# Fitting a minibinder to a YCII-related protein

The surface this binder covers is mostly helical, with nonpolar side chains set among lysines, glutamates and other polar residues. It belongs to a YCII-related domain-containing protein from Bacteroidota, and the sequence used here may be just one domain of that protein. The binder is an 83-residue minibinder that lays two helices across the site.

Target sequence: MFIIALTYKVPVSEADKHLQAHILFIEKYFAEGVFLLSGKKVPRTGGIILAQCDSREKLEILIREDPFFDFGVADFEITEFHATKAGNGLENLLD

Starting binder: SRLRRESKRLGDELLRNFQRLDKLYKATGDEEFYMEGSSELLLLFRMAQEAAEEGDDRLMEEVKRRLEELKEAIRRLEERARR

Each effect described here rests on a computer model's assessment of the interface, so structures and outcomes alike are computed rather than measured. Every mutation is made in the binder, and each variant is built on and compared with the reference, meaning the best design so far.

1. Gly11Trp puts the largest side chain on the binder's first helix, where glycine only grazes target Lys28. Predicted affinity decreases, and the starting design stays as the reference. The tryptophan reaches target Ala31 and Glu32, while contact with target Gln20 passes from binder Leu42 to Ser38. That distant change suggests the ring nudges the binder into a less favorable fit.

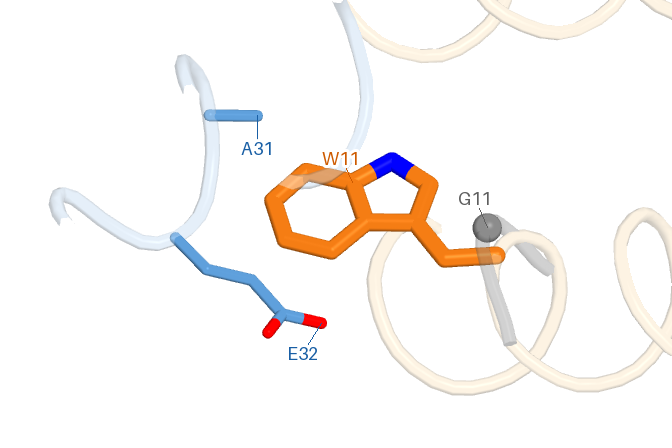
Gly11Trp beside target Ala31 and Glu32, with the old residue in gray, the new side chain in orange and target residues in blue. Here and below, any dashes link polar atoms that lie close in one sampled model; the description keeps to bonds found in a majority of the models.

2. On the second helix, Arg46Tyr replaces an arginine that forms a salt bridge with target Glu27. The modelled interface deteriorates sharply, and the mutation is dropped. The binder can no longer be placed reliably, so there are no new contacts to read. Losing the charge pair is a likely cause, and a rigid ring may add to the cost.

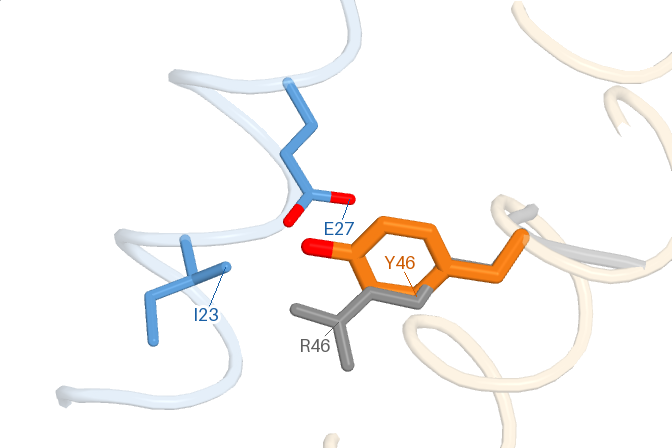
Arg46Tyr laid onto the reference's pose, with target Ile23 and Glu27.

3. Asp22Met changes a first-helix aspartate that rests against target Phe71, close to the negative charge of target Asp70. The variant is a better predicted binder and becomes the reference. Methionine touches target Pro67, Asp70 and Phe71. Binder Phe18 also gains target Leu24, although binder Leu15 loses target Glu65 and binder Tyr34 loses target Phe71. The mutation probably helps in two ways, removing a repulsion between acids and giving the proline and phenyl rings a nonpolar partner.

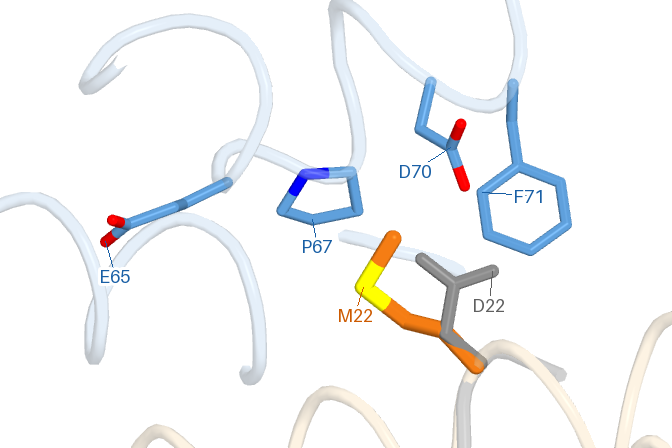
Asp22Met with target Glu65, Pro67, Asp70 and Phe71.

4. Binder Glu31, on the second helix, lies along target Lys17 and pairs with its charge. Glu31Trp is predicted to diminish binding greatly, so the glutamate stays. No trustworthy arrangement of the complex emerges. A plausible reading is that this lysine needs an acidic partner, and a bulky neutral ring is no substitute.

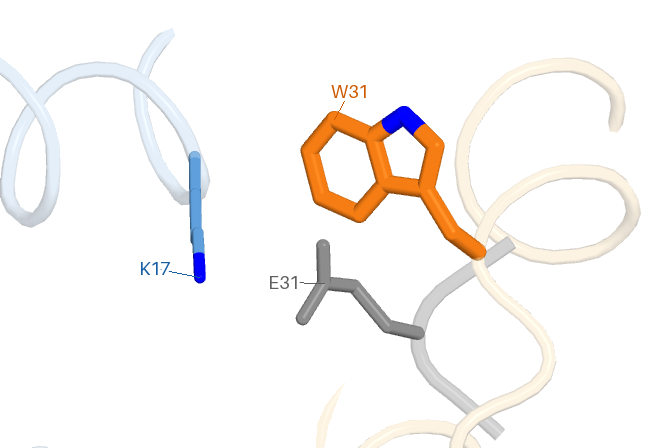
Glu31Trp and target Lys17.

5. Tyr34Gln exchanges a second-helix tyrosine that both leans on target His18 and hydrogen-bonds to it. Predicted affinity decreases steeply, and the reference is unchanged. The variant's position on the target is uncertain. Glutamine can also form hydrogen bonds, so the result suggests that the tyrosine's reach or flat packing surface matters as well as its polar tip.

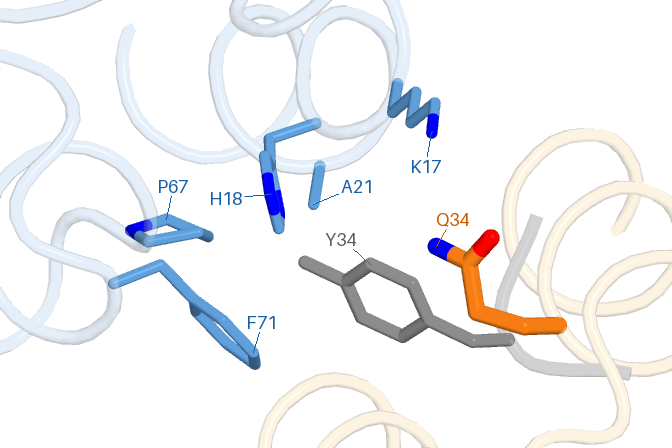
Tyr34Gln with target Lys17, His18, Ala21, Pro67 and Phe71.

6. Next door, Met35Leu swaps one nonpolar side chain for another where the binder rests on target Lys17. The result is a poorer predicted binder, which is set aside. Leucine still touches that lysine, and binder Ser39 even adds a hydrogen bond to target Gln20. The contacts do not explain the decline.

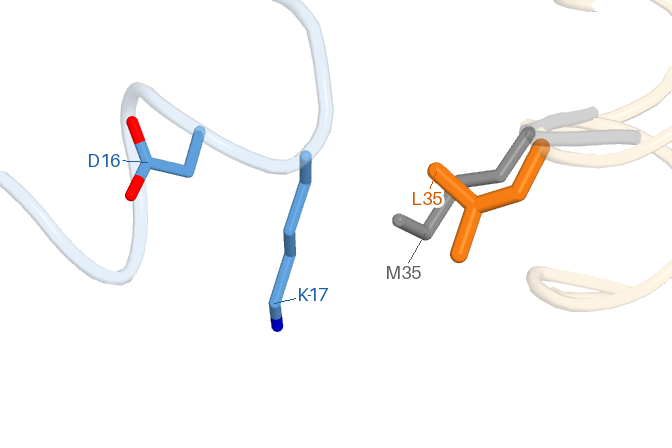
Met35Leu near target Asp16 and Lys17.

7. Glu31Asp shortens by one carbon the acid that meets target Lys17. Predicted affinity is essentially unchanged, and the reference keeps its glutamate. Aspartate preserves both the packing and the salt bridge. Set beside the tryptophan variant, this suggests that negative charge matters more here than exact length.

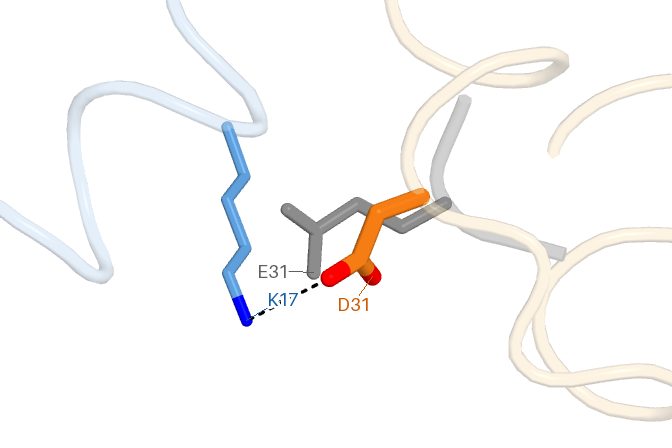
Glu31Asp beside target Lys17.

8. Leu15Met alters a first-helix leucine that sits against target Lys28 and Tyr29. The modelled interface improves, and Met15 joins Met22 in the reference. The new side chain keeps target Lys28 and trades Tyr29 for Leu24 and Glu65, while binder Arg46 adds packing to its salt bridge with target Glu27. A longer, unbranched chain may be better able to span these separate stretches of the target.

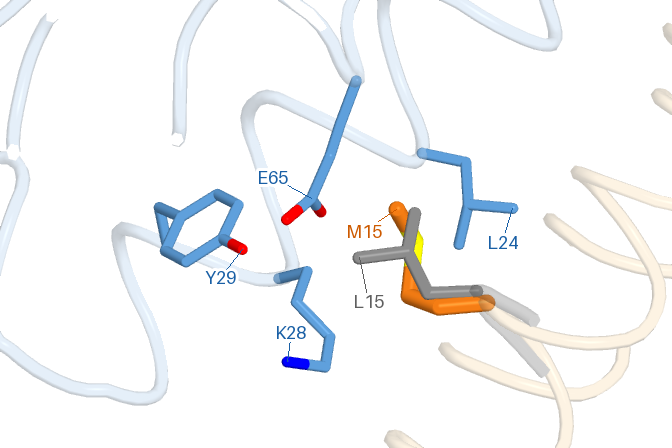
Leu15Met among target Leu24, Lys28, Tyr29 and Glu65.

9. Arg46Leu puts a medium-sized nonpolar residue in place of the arginine, which now both packs and pairs with target Glu27. The mutation is predicted to diminish binding and is not kept. Leucine still touches the glutamate but cannot complement its charge. Binder Asp12 also loses its salt bridge to target Lys28, and binder Leu42 parts from target Gln20. With both tyrosine and leucine falling short, the positive charge looks like the useful feature at position 46.

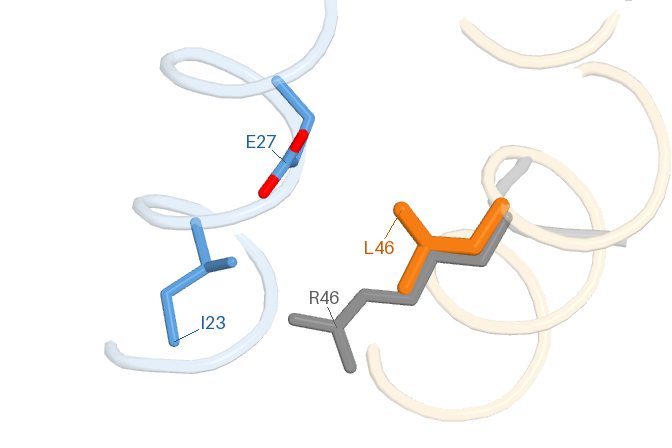
Arg46Leu with target Ile23 and Glu27.

10. Met15His brings a polar ring to the spot where methionine contacts target Leu24, Lys28 and Glu65. The variant is about as good a predicted binder as the reference, which retains Met15. Histidine gives up the leucine, keeps the other two contacts and hydrogen-bonds to the lysine, which loses its salt bridge with binder Asp12. The gains and losses may roughly cancel.

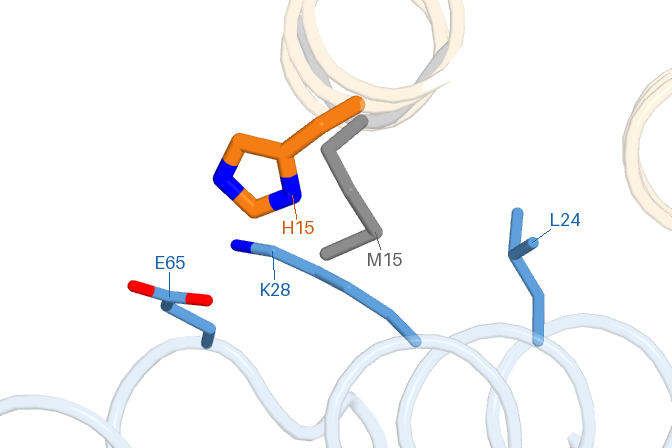
Met15His with target Leu24, Lys28 and Glu65.

11. Toward the end of the first helix, Tyr25Leu replaces a ring that lies against target Phe71. Predicted affinity decreases, so tyrosine remains. Leucine contacts the same phenylalanine, which leaves no lost partner to blame. Two aromatic rings may simply fit together better than a ring and a smaller, branched side chain.

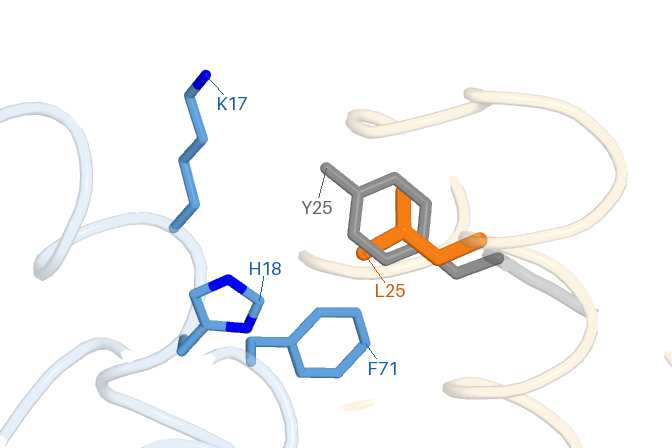
Tyr25Leu near target Lys17, His18 and Phe71.

12. Binder Lys26 forms a salt bridge with target Asp70 and touches target Phe71. With Lys26Arg, the modelled interface holds steady, and the lysine is retained. Arginine reproduces both interactions and adds a hydrogen bond to the backbone of target Asp70. Either long, positive side chain seems to serve, with no evident benefit from the extra bond.

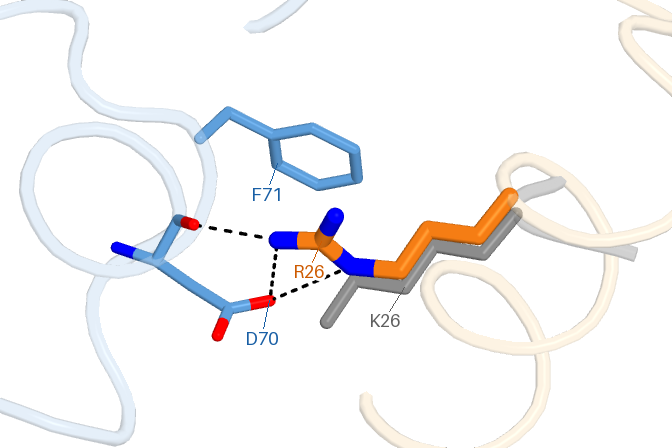
Lys26Arg beside target Asp70 and Phe71.

13. Gln19Pro places a proline within the first helix, where glutamine just brushes target Glu65. This variant is a poorer predicted binder and goes no further. Proline makes no lasting contact with the target, and target Leu24 now touches binder Leu41 instead of Phe18. Because proline lacks the backbone hydrogen that a helix uses for bonding, a local distortion is the likely cause.

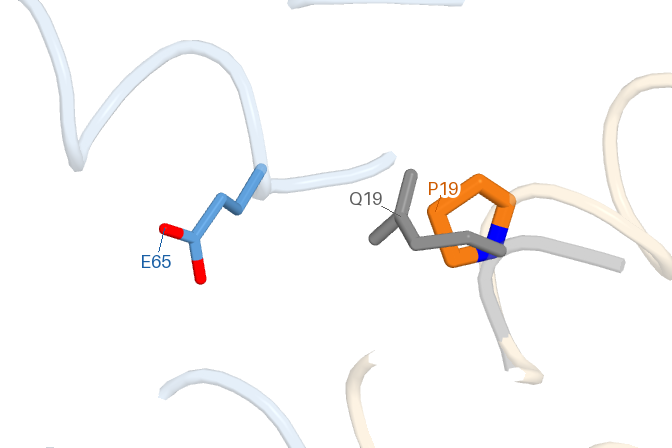
Gln19Pro and target Glu65.

14. Gln19Lys puts a positive charge at the same position, in place of glutamine's glancing contact with target Glu65. Predicted affinity stays about level, and Gln19 remains in the reference. The lysine settles against the glutamate without forming a salt bridge. Opposite charges can evidently be neighbors without a predicted gain, perhaps because water competes for both.

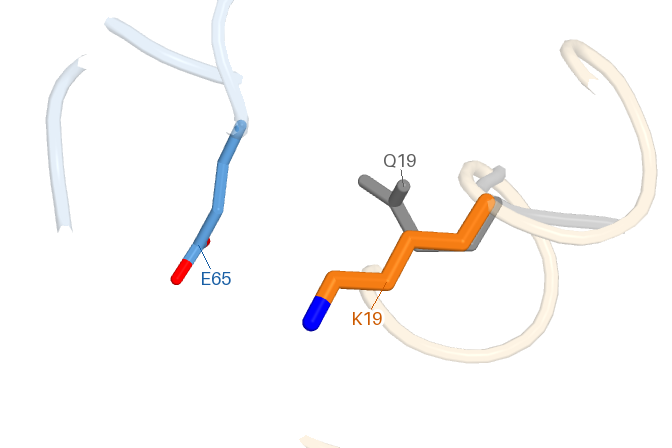
Gln19Lys beside target Glu65.

15. Phe18Leu trims a first-helix side chain that touches target Ala21, Leu24 and Pro67. The mutation is predicted to boost binding greatly, and it enters the reference alongside Met15 and Met22. Leucine keeps target Ala21 and Leu24 but gives up Pro67. Binder Gln19 now rests against target Glu65 and binder Leu41 against target Leu24, while binder Arg46 loses its packing with target Glu27 but keeps the salt bridge. The phenyl ring was probably too bulky for this central spot, and a smaller residue may let both helices settle.

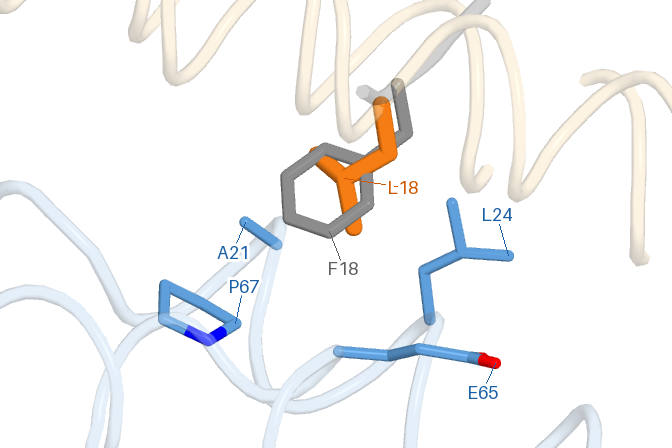
Phe18Leu among target Ala21, Leu24, Glu65 and Pro67.

16. In the new reference, binder Gln19 lies against target Glu65 and hydrogen-bonds to its backbone. Gln19Asp leaves predicted affinity much as it was and is not adopted. Aspartate has no persistent partner on the target, and binder Met15 also loses touch with target Glu65. These contacts appear to contribute little, which supports the idea that proline's cost came from the helix backbone.

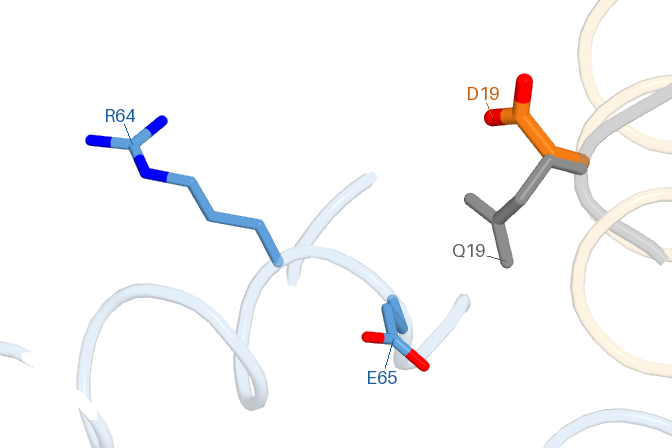
Gln19Asp with target Arg64 and Glu65.

17. Phe45Leu shrinks a second-helix residue that lies across target Leu24, Glu27 and Lys28. The modelled interface neither improves nor deteriorates appreciably, so phenylalanine stays. Leucine reaches the same target residues, suggesting that this patch can be covered without an aromatic ring.

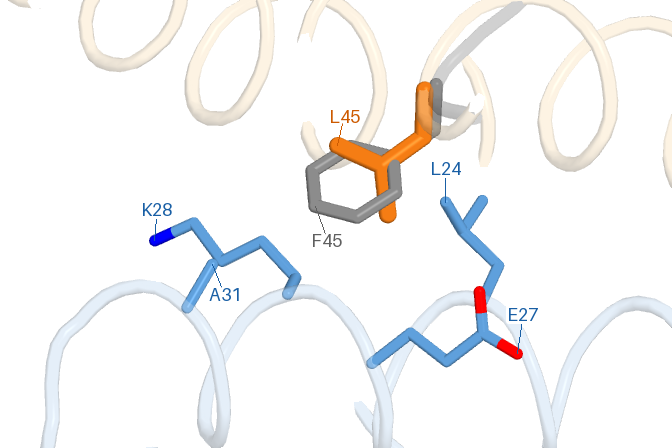
Phe45Leu with target Leu24, Glu27, Lys28 and Ala31.

18. Phe45His substitutes a smaller, more polar ring for that same phenylalanine over target Leu24, Glu27 and Lys28. The variant is a comparable predicted binder, and the reference stands. Histidine also maintains these contacts. The patch may be tolerant because it is itself mixed, with a leucine next to charged side chains whose carbon stems offer packing surface.

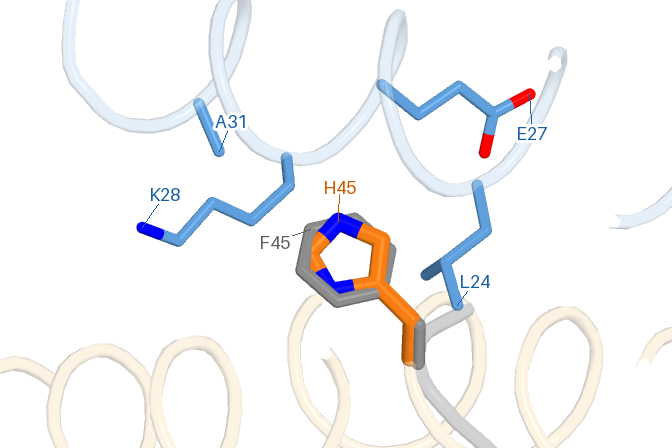
Phe45His near target Leu24, Glu27, Lys28 and Ala31.

19. Ser38Leu enlarges a small second-helix residue that sits against target Gln20 and Ala21. The modelled interface deteriorates severely, and serine is kept. Leucine holds on to only the alanine. Binder Leu18 gains target Pro67, but binder Gln19, Tyr25 and Glu31 lose their packing against target Glu65, His18 and Lys17, respectively. Losses on both helices suggest that the larger side chain acts as a wedge where the proteins need to come close.

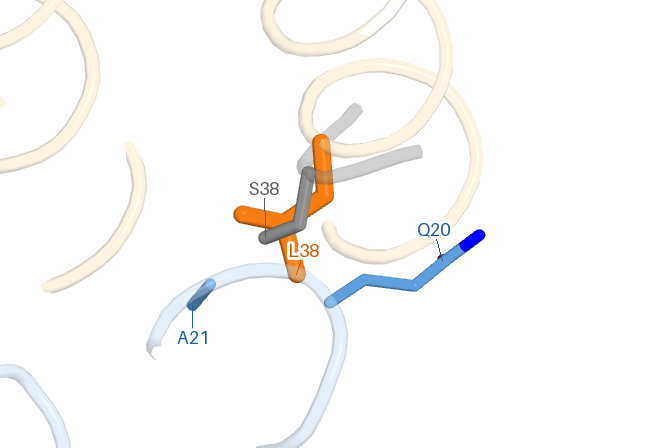
Ser38Leu beside target Gln20 and Ala21.

The best design overall is variant 15, which carries Leu15Met, Phe18Leu and Asp22Met. It is a far better predicted binder than the starting design, and its interface is modelled with confidence.

Final binder: SRLRRESKRLGDELMRNLQRLMKLYKATGDEEFYMEGSSELLLLFRMAQEAAEEGDDRLMEEVKRRLEELKEAIRRLEERARR

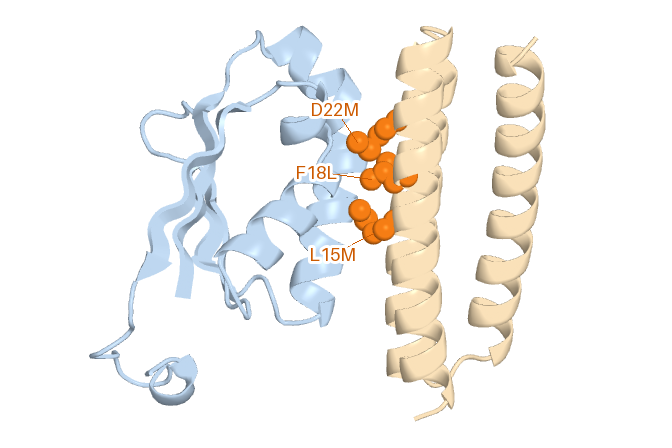
The whole final complex, with the target in pale blue, the binder in pale orange and the side chains that differ from the start as orange spheres.

On the binder's first helix, the predictions favor nonpolar side chains sized to fit. Position 18 does much better with leucine than phenylalanine over target Ala21 and Leu24. Position 22 prefers methionine to an acid beside target Pro67, Asp70 and Phe71. At position 15, near target Lys28 and Glu65, methionine outperforms leucine, and histidine does about as well as methionine.

Around that center, they favor tyrosines and complementary charges. Binder Tyr25 against target Phe71 and binder Tyr34 against target His18 both look worth keeping. Target Lys17 is best served by either acid at binder position 31, with methionine rather than leucine at 35. Target Glu27 calls for arginine at binder position 46, and target Asp70 accepts lysine or arginine at 26. There is more freedom at binder position 45, which takes phenylalanine, leucine or histidine, and at 19, which tolerates either charge.

The changes to avoid, by these predictions, are uncharged replacements at binder positions 31 and 46, proline within the first helix, and added bulk at Gly11 or especially Ser38, where a small side chain appears to let the binder sit close to the target.